# A nanobody against a DUF2147 domain-containing protein

A leucine on a loop of the target, ringed by CDR and framework side chains of the starting nanobody, is the landmark of this site. Acidic residues lie to one side and a hydrophobic stretch of strands to the other. The target is a DUF2147 domain-containing protein from Candidatus Opimibacter skivensis. All structures and binding outcomes here come from a prediction model, not from experiment.

Target sequence: MKTLLSTLIFFLMGLTSIYPQDYSLVGTWQGTKDGETGKFIFDKKGYAIMDQGGEKIGGKKYIAQGMTLKVIYDVNPTTDPKTIDFIIKKVDDDTEITRMVGIYKFVNEKTLILNLNTLDKVRPRKFDPHGEDQIVLSKIR

Starting nanobody: EVQLVESGGGLVQTGDSLRLSCAASGSTKDFSHMAWFRQAPGKQRELVARVSLKGRTKYADFAKVRFTISRDTAKQTVYLQMSSLRPEDTAVYYCAVLLNYLIYWGQGTQVTVSS

Co-folded model of the target and the binder:
């Protein structure tokens, strides 16, 4: 009598703990902030491309500021909030030039909220719908 | 190439005000963000304030009350009005701009605040 009820409660609690949603960042994401449209492109190999107005920065090889560079994205999906870094490195010796630090969450498979500090290395602690650094992104590919 | 020229630094006394200016050139596009950073001797460079193209601002905690950032987009110029200066504000102050997700830095201007 009481044993069956206790087993059911434990099973239901275990079931809810087994059901995480773990959507993929891989793809092309588009958003608009302050009237300007931008894209983030994440590939399966860990490279990121950032695109605003048709000008692209990143991927596995690009030239900027007299250097041959790459942009790697690195995530920790086990933290709350989940973290993402965009790391700009030299291609030839893997030297890190700079990084942008942020947090992300999925609203659903096709909607991503990204909060990214581009000018300093202080990771955001929370999402702020009114914050300058927050962008809502829709998956377009 | 983007070039940044800071001006307005100098030697001042505790309690004084200073206005820093930074003129940017070498881009036909507006910068999404313009900013001031500072670096005191033996410390890492730290954000003081930034301003977006739409005029939204962000300040470091130490700057929130005493410093004001502004920009003149037509002149491609960013300003830092510093009030009630203290000896701990002594640093090299750097202008920075963000264009296409790249940060461009000025050479810096020295601010020295004496007692």
């Amino acid at each position: 009598m009481k044993t069956l009820l206790s087993t059911l409660i434990f099973f239901l609690m275990g079931l809810t703990s087994i059901y995480p949603q773990d959507y993929s960042l891989v793809g092309t994401w588009q958003g608009t902030k302050d009237g300007e449209t931008g894209k983030f492109i994440f590939d399966k190999k860990g490279y990121a491309i950032m695109d605003q107005g048709g000008e692209k920065i990143g991927g596995k090889k690009y030239i900027a500021q007299g250097m041959t560079l790459k942009v790697i994205y690195d995530v920790n999906p086990t933290t709350d909030p989940k973290t993402i870094d965009f790391i700009i490195k030299k291609v030839d010796d893997d030297t890190e030039i700079t990084r942008m630090v942020g947090i992300y969450k999925f609203v659903n498979e096709k909607t991503l909220i990204l909060n990214l500090n581009t000018l300093d290395k202080v990771r955001p602690r929370k999402f702020d719908p009114h914050g300058e650094d927050q962008i809502v992104l829709s998956k377009i590919r | 190439e983007v070039q940044l020229v800071e001006s307005g630094g100098g030697l001042v006394q505790t309690g004084d005000s200073l206005r820093l200016s930074c003129a940017a050139s070498g881009s036909t596009k507006d910068f999404s963000h313009m900013a001031w950073f500072r670096q005191a001797p033996g410390k890492q460079r730290e954000l003081v304030a930034r301003v977006s193209l739409k005029g939204r601002t962000k300040y470091a905690d130490f700057a929130k009350v005493r410093f004001t950032i502004s920009r003149d987009t037509a002149k491609q110029t960013v300003y830092l009005q510093m009030s009630s200066l203290r000896p701990e504000d002594t640093a090299v102050y750097y202008c920075a701009v963000l264009l296409n997700y790249l940060i461009y830095w000025g050479q810096g201007t020295q601010v020295t605040v004496s007692s």

Numbering runs sequentially along each chain rather than by an antibody scheme. Mutations are always in the nanobody, and each design is compared with the parent sequence, the best so far.

1. K29E replaces a CDR1 lysine that forms a salt bridge with the target's E55. The design is predicted to bind more weakly, and the model cannot place it with confidence. An attractive pair probably becomes a repulsive one.

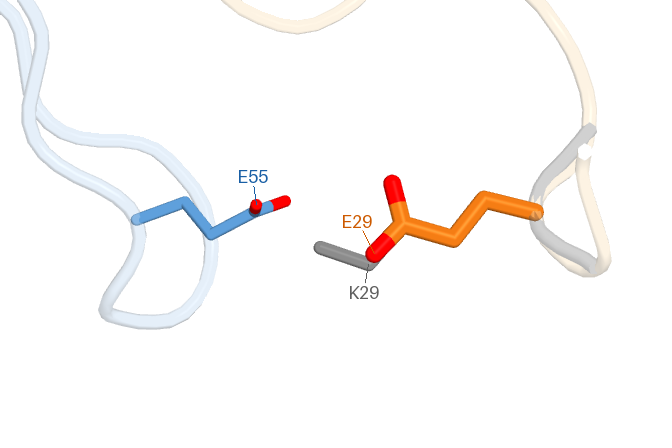
K29E overlaid on the earlier pose near the target's E55, with the old side chain gray, the new one orange and target residues blue. Only one of the repeated predictions is pictured each time, with dashes for its possible hydrogen bonds; the text counts only contacts that most of the models share.

2. Y101P changes a CDR3 tyrosine that rests against the target's M50 and I57. It comes out behind in the prediction, again without a reliable binding mode. Proline removes the aromatic ring and restricts the backbone, and either could unseat the loop.

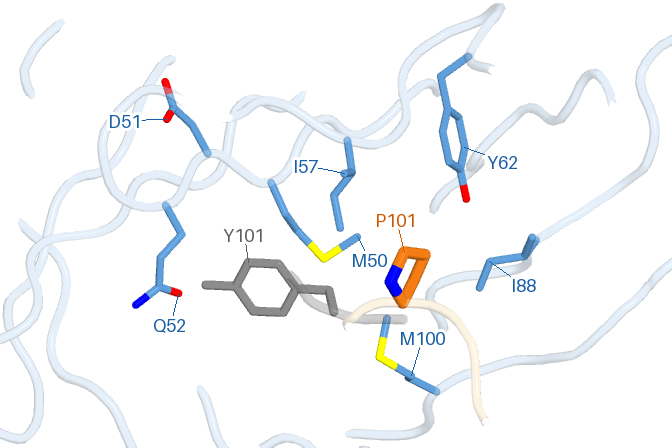
Y101P with target residues including M50, I57 and Y62.

3. S52K alters a CDR2 serine hydrogen-bonded to the target's E132. The mutation is predicted to strengthen binding. The lysine bonds to the backbone of E132 and forms a salt bridge with D133, so a long, positive side chain seems to suit this acidic loop. K52 is carried forward.

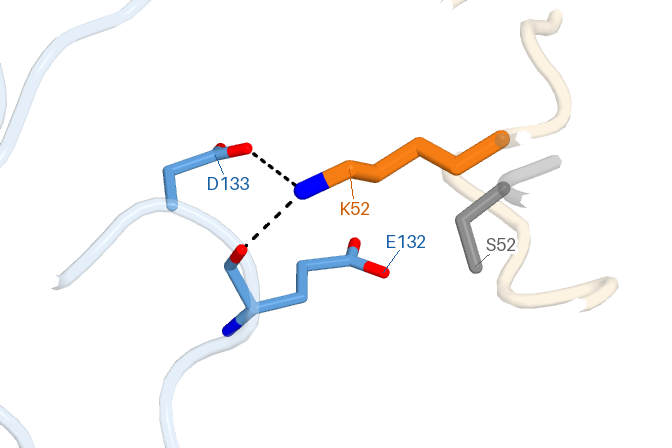
S52K with the target's E132 and D133.

4. K58P replaces a CDR2 lysine that, in this parent, only grazes the target's N117, D120 and E132. The design underperforms in silico. Proline lies against E132, but the nanobody's K54 and R56 lose their packing with D34 and E132, respectively. Lost charge or a distorted backbone may be responsible.

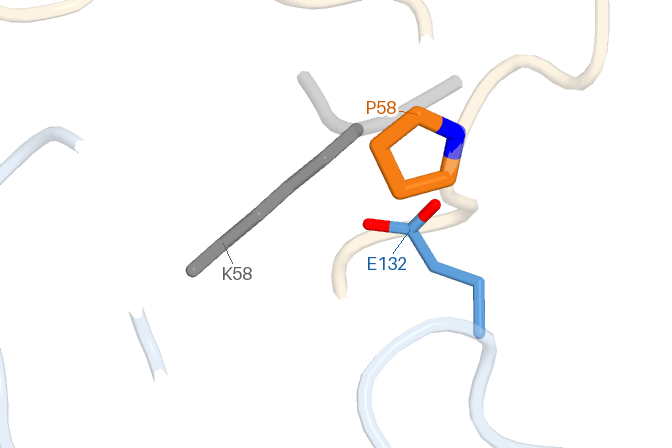
K58P near the target's E132, with the old binder overlaid on the new pose.

5. Y101W returns to the CDR3 tyrosine, now in contact with the target's M50 and M100. This design is predicted to bind more tightly. Tryptophan nestles among the target's M50, I57, Y62, V71, F86, I88 and M100 and hydrogen-bonds to the I57 backbone. Nearby, the nanobody's L98 reaches the target's M100, and its N100 gains a backbone hydrogen bond with Y62. The larger ring appears to fill a hydrophobic pocket better, and W101 is kept.

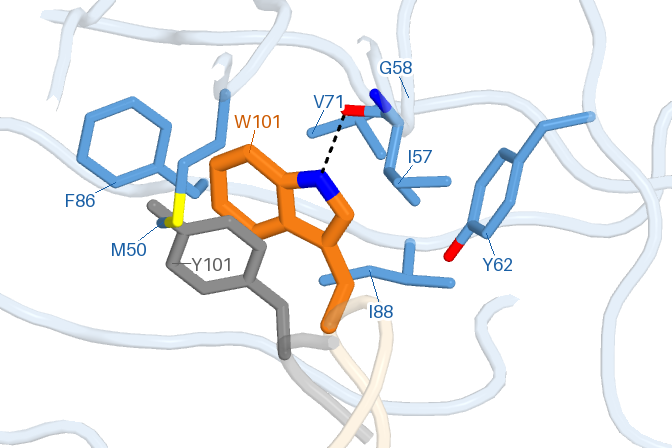
Y101W among the target's M50, I57, G58, Y62, V71, F86 and I88.

6. L102W enlarges the next CDR3 residue, a leucine touching the target's A64, Q65 and L69. It falls far behind in the prediction. The tryptophan meets Q65, M67, L69 and I97, but the contacts just gained by the nanobody's L98 and N100 disappear, as does a hydrogen bond from its H33 to the target's T118. The bulk probably pushes the loop out of position.

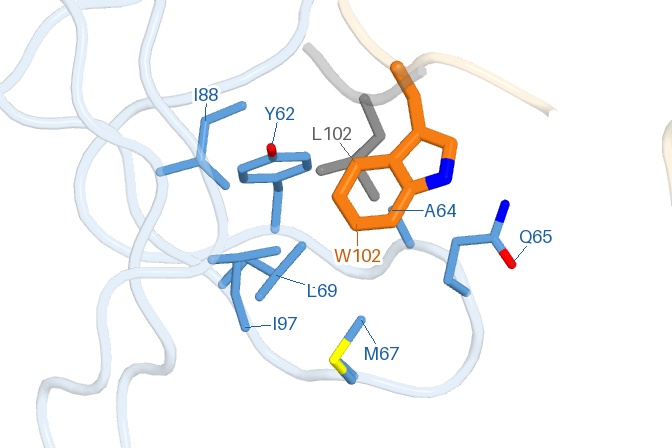
L102W with target residues including Q65, M67, L69 and I97.

7. H33D/N100D changes two positions. H33 in CDR1 hydrogen-bonds to the target's T118 and touches L119, while N100 in CDR3 lies against I57 and makes the backbone bond with Y62. The pair outperforms the parent sequence in silico. Both aspartates retain those contacts. Framework F37 gains the target's D120, while K52 loses its bond to the E132 backbone and K54 its contact with D34. These shifts do not explain the gain, and neither mutation can be credited alone. Both are carried forward.

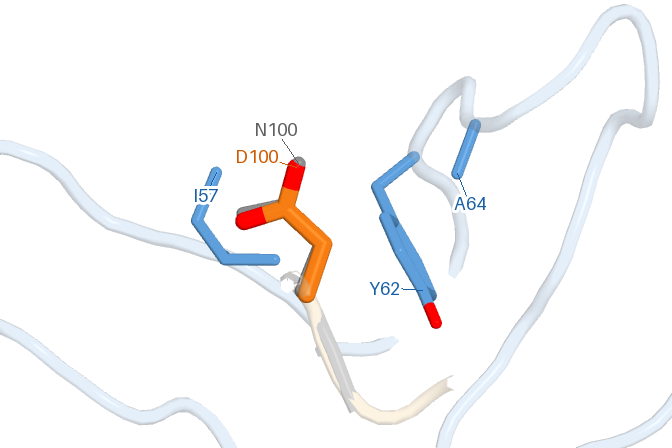
N100D with the target's I57, Y62 and A64.

8. L102F substitutes the leucine that now touches the target's L69. The design is predicted to bind much more weakly. Phenylalanine contacts M67 and I97 instead. As with tryptophan, the ring seems to fit this spot poorly.

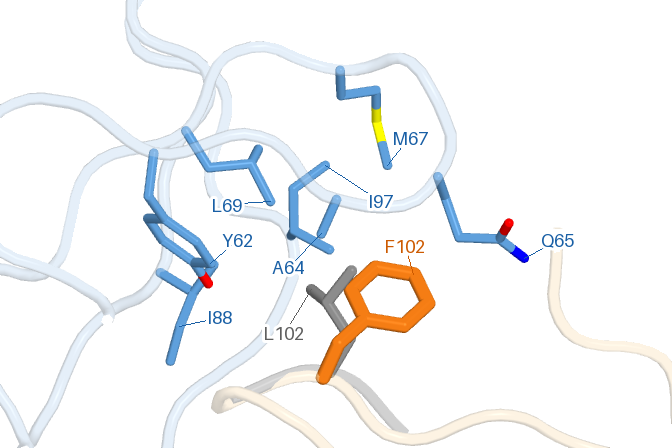
L102F with target residues including M67, L69 and I97.

9. R50K/L102F combines that substitution with a change to a CDR2 arginine, which lies against the target's L119 and forms a salt bridge with D133. Predicted binding is far weaker. K50 keeps the bridge but loses L119, and F102 meets the target's Q65, M67 and I97. Since L102F alone suffers a large loss, the effect of R50K cannot be judged.

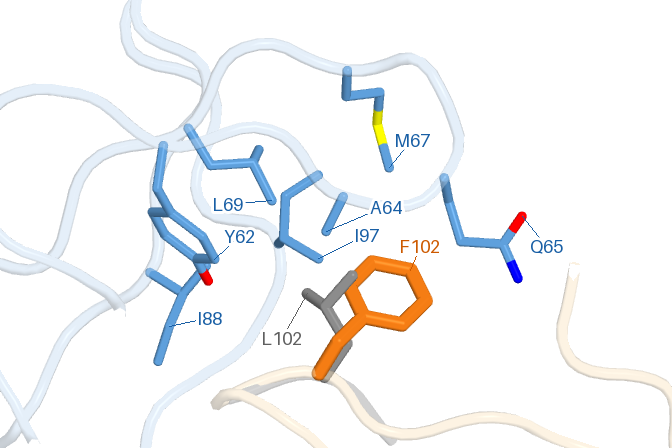
L102F in the double mutant, with target residues including Q65, M67 and I97.

10. K58D reverses the charge of a lysine that now touches the target's E132 and pairs with D133. It is predicted to weaken binding. The aspartate finds no lasting partner, and although the nanobody's K52 picks up a bridge to D133, that does not make up the loss. Together with K58P, this suggests that positive charge matters here.

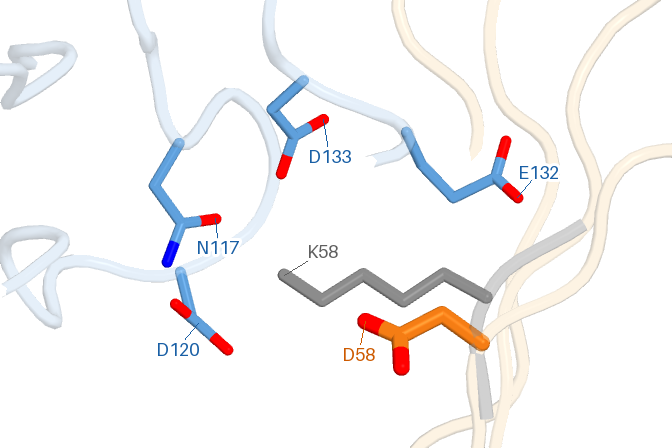
K58D with the target's N117, D120, E132 and D133.

11. L53T/D100T changes a CDR2 leucine that brushes the target's E36 and the CDR3 aspartate that engages I57 and Y62. The design comes out behind in the prediction. The nanobody adopts a different pose, with T53 making no consistent contact and T100 against the target's K33 and E36. Losing the CDR3 contacts is a plausible cause, but the two mutations are not separated.

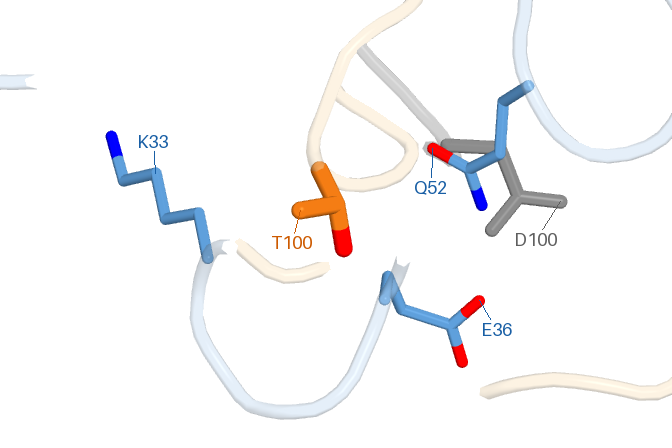
D100T with the target's K33, E36 and Q52, the old binder overlaid on the new pose.

12. D100G removes the side chain of that aspartate, which lies against the target's I57. It underperforms by a wide margin in silico. The pose shifts, the glycine backbone bonds with the target's K33 rather than Y62, and the salt bridge from the nanobody's K29 to E55 is lost. Glycine may leave CDR3 too flexible to hold its place.

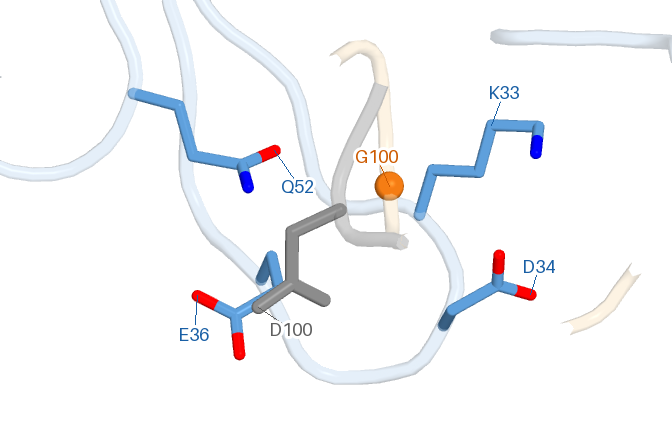
D100G with the target's K33, D34, E36 and Q52, the old binder overlaid on the new pose.

13. L53I swaps the leucine at the fringe of the target's E36 for its isomer. Predicted binding is essentially unchanged. Isoleucine makes the same glancing contact, as might be expected of a conservative change at the rim, and the parent sequence stays.

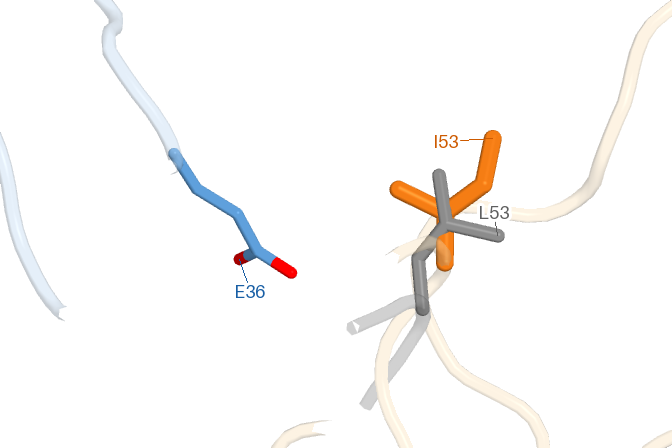
L53I with the target's E36.

14. K52I replaces a lysine that by now only skims the target's T118. The design is predicted to bind more weakly. Isoleucine makes faint contact with the target's D34, and the nanobody's R56 loses its salt bridge with E132. The lysine may help through its charge near the acidic loop even without a firm partner.

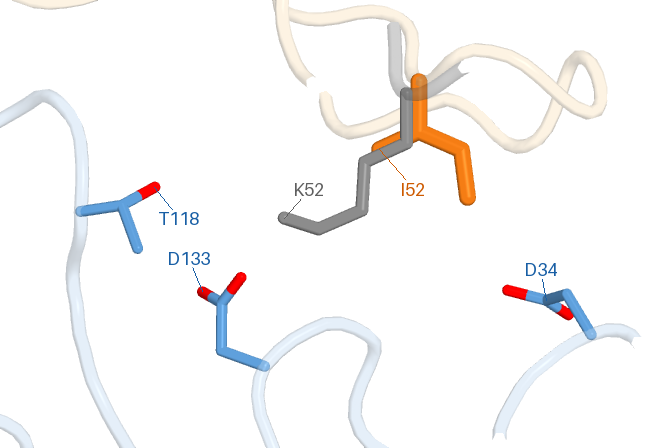
K52I with the target's D34, T118 and D133.

15. W101Y restores the original tyrosine in place of the tryptophan filling the target's pocket between M50 and F86. It underperforms in silico. Tyrosine keeps most pocket contacts and hydrogen-bonds to the backbones of M50 and I57, but it misses F86, and the nanobody's D100 comes close to the like-charged E55 of the target. Filling the pocket appears to matter more than added polar bonding.

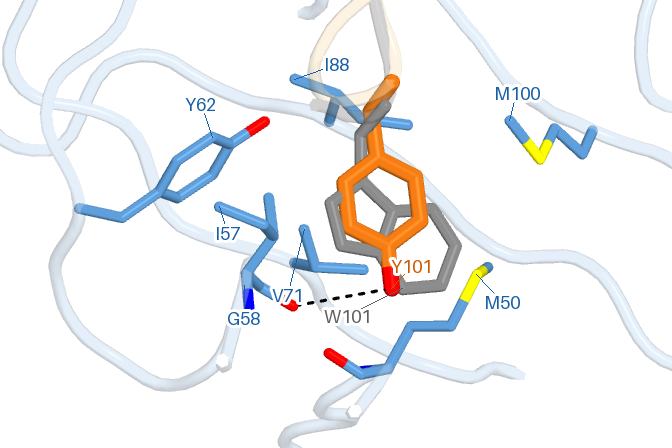
W101Y with the target's M50, I57, G58, Y62, V71, I88 and M100.

16. L102Q/I103S makes two CDR3 residues polar, the leucine on the target's L69 and the isoleucine on L119. The pair is predicted to weaken binding. Q102 only grazes the target's A64, M67, L69 and I97, and S103 scarcely reaches L119. The nanobody's R50 also loses L119, though its L98 gains that contact. Reduced hydrophobic packing is the likely cost, but it cannot be assigned to either mutation.

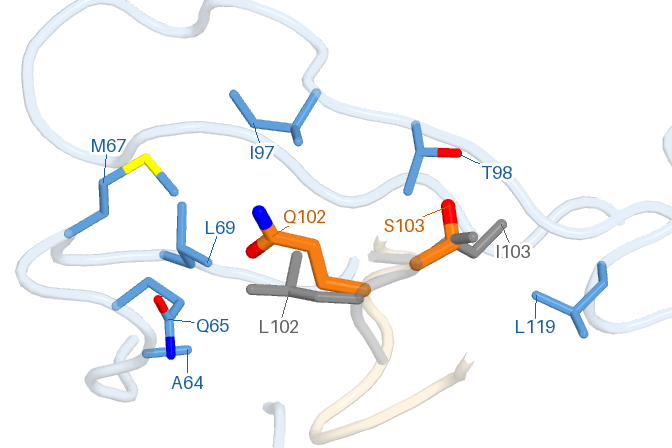
L102Q/I103S with target residues including M67, L69, I97 and L119.

The best design is the seventh, carrying H33D/S52K/N100D/Y101W. It is predicted to bind far more tightly than the starting nanobody, with a confidently modelled interface.

Final sequence: EVQLVESGGGLVQTGDSLRLSCAASGSTKDFSDMAWFRQAPGKQRELVARVKLKGRTKYADFAKVRFTISRDTAKQTVYLQMSSLRPEDTAVYYCAVLLDWLIYWGQGTQVTVSS

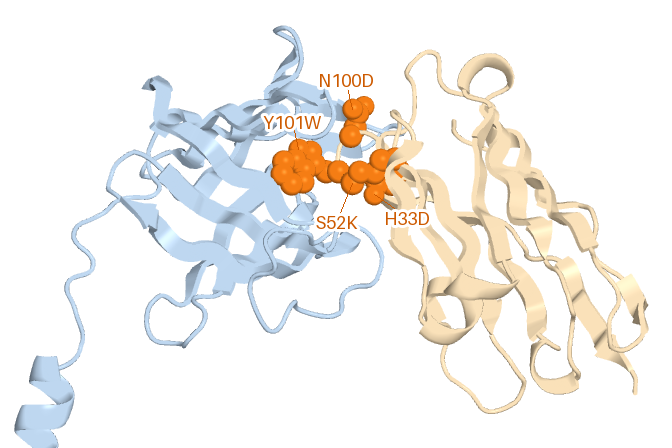
The final complex, with the target pale blue, the nanobody pale orange and side chains that differ from the start as orange spheres.

For this target, the predictions favor a hydrophobic CDR3 anchor supported by positive charge in CDR2. Nanobody position 101 does best with tryptophan, which fills the target's pocket lined by M50, I57, Y62, V71, F86, I88 and M100. Position 102 prefers leucine against the target's L69, and aromatic rings there bring large predicted losses. Aspartates at nanobody positions 33 and 100 are favored as a pair. The target's L119 is held by the nanobody's D33, F37, R50 and I103.

The target's acidic D34, E132 and D133 are met by the nanobody's R50, R56 and K58, with lysine also preferred at 52, while its K29 pairs with the target's E55. Position 53 tolerates leucine or isoleucine. The predictions argue against acidic residues at 29 or 58, proline at 58 or 101, glycine at 100, and making 102 and 103 polar together.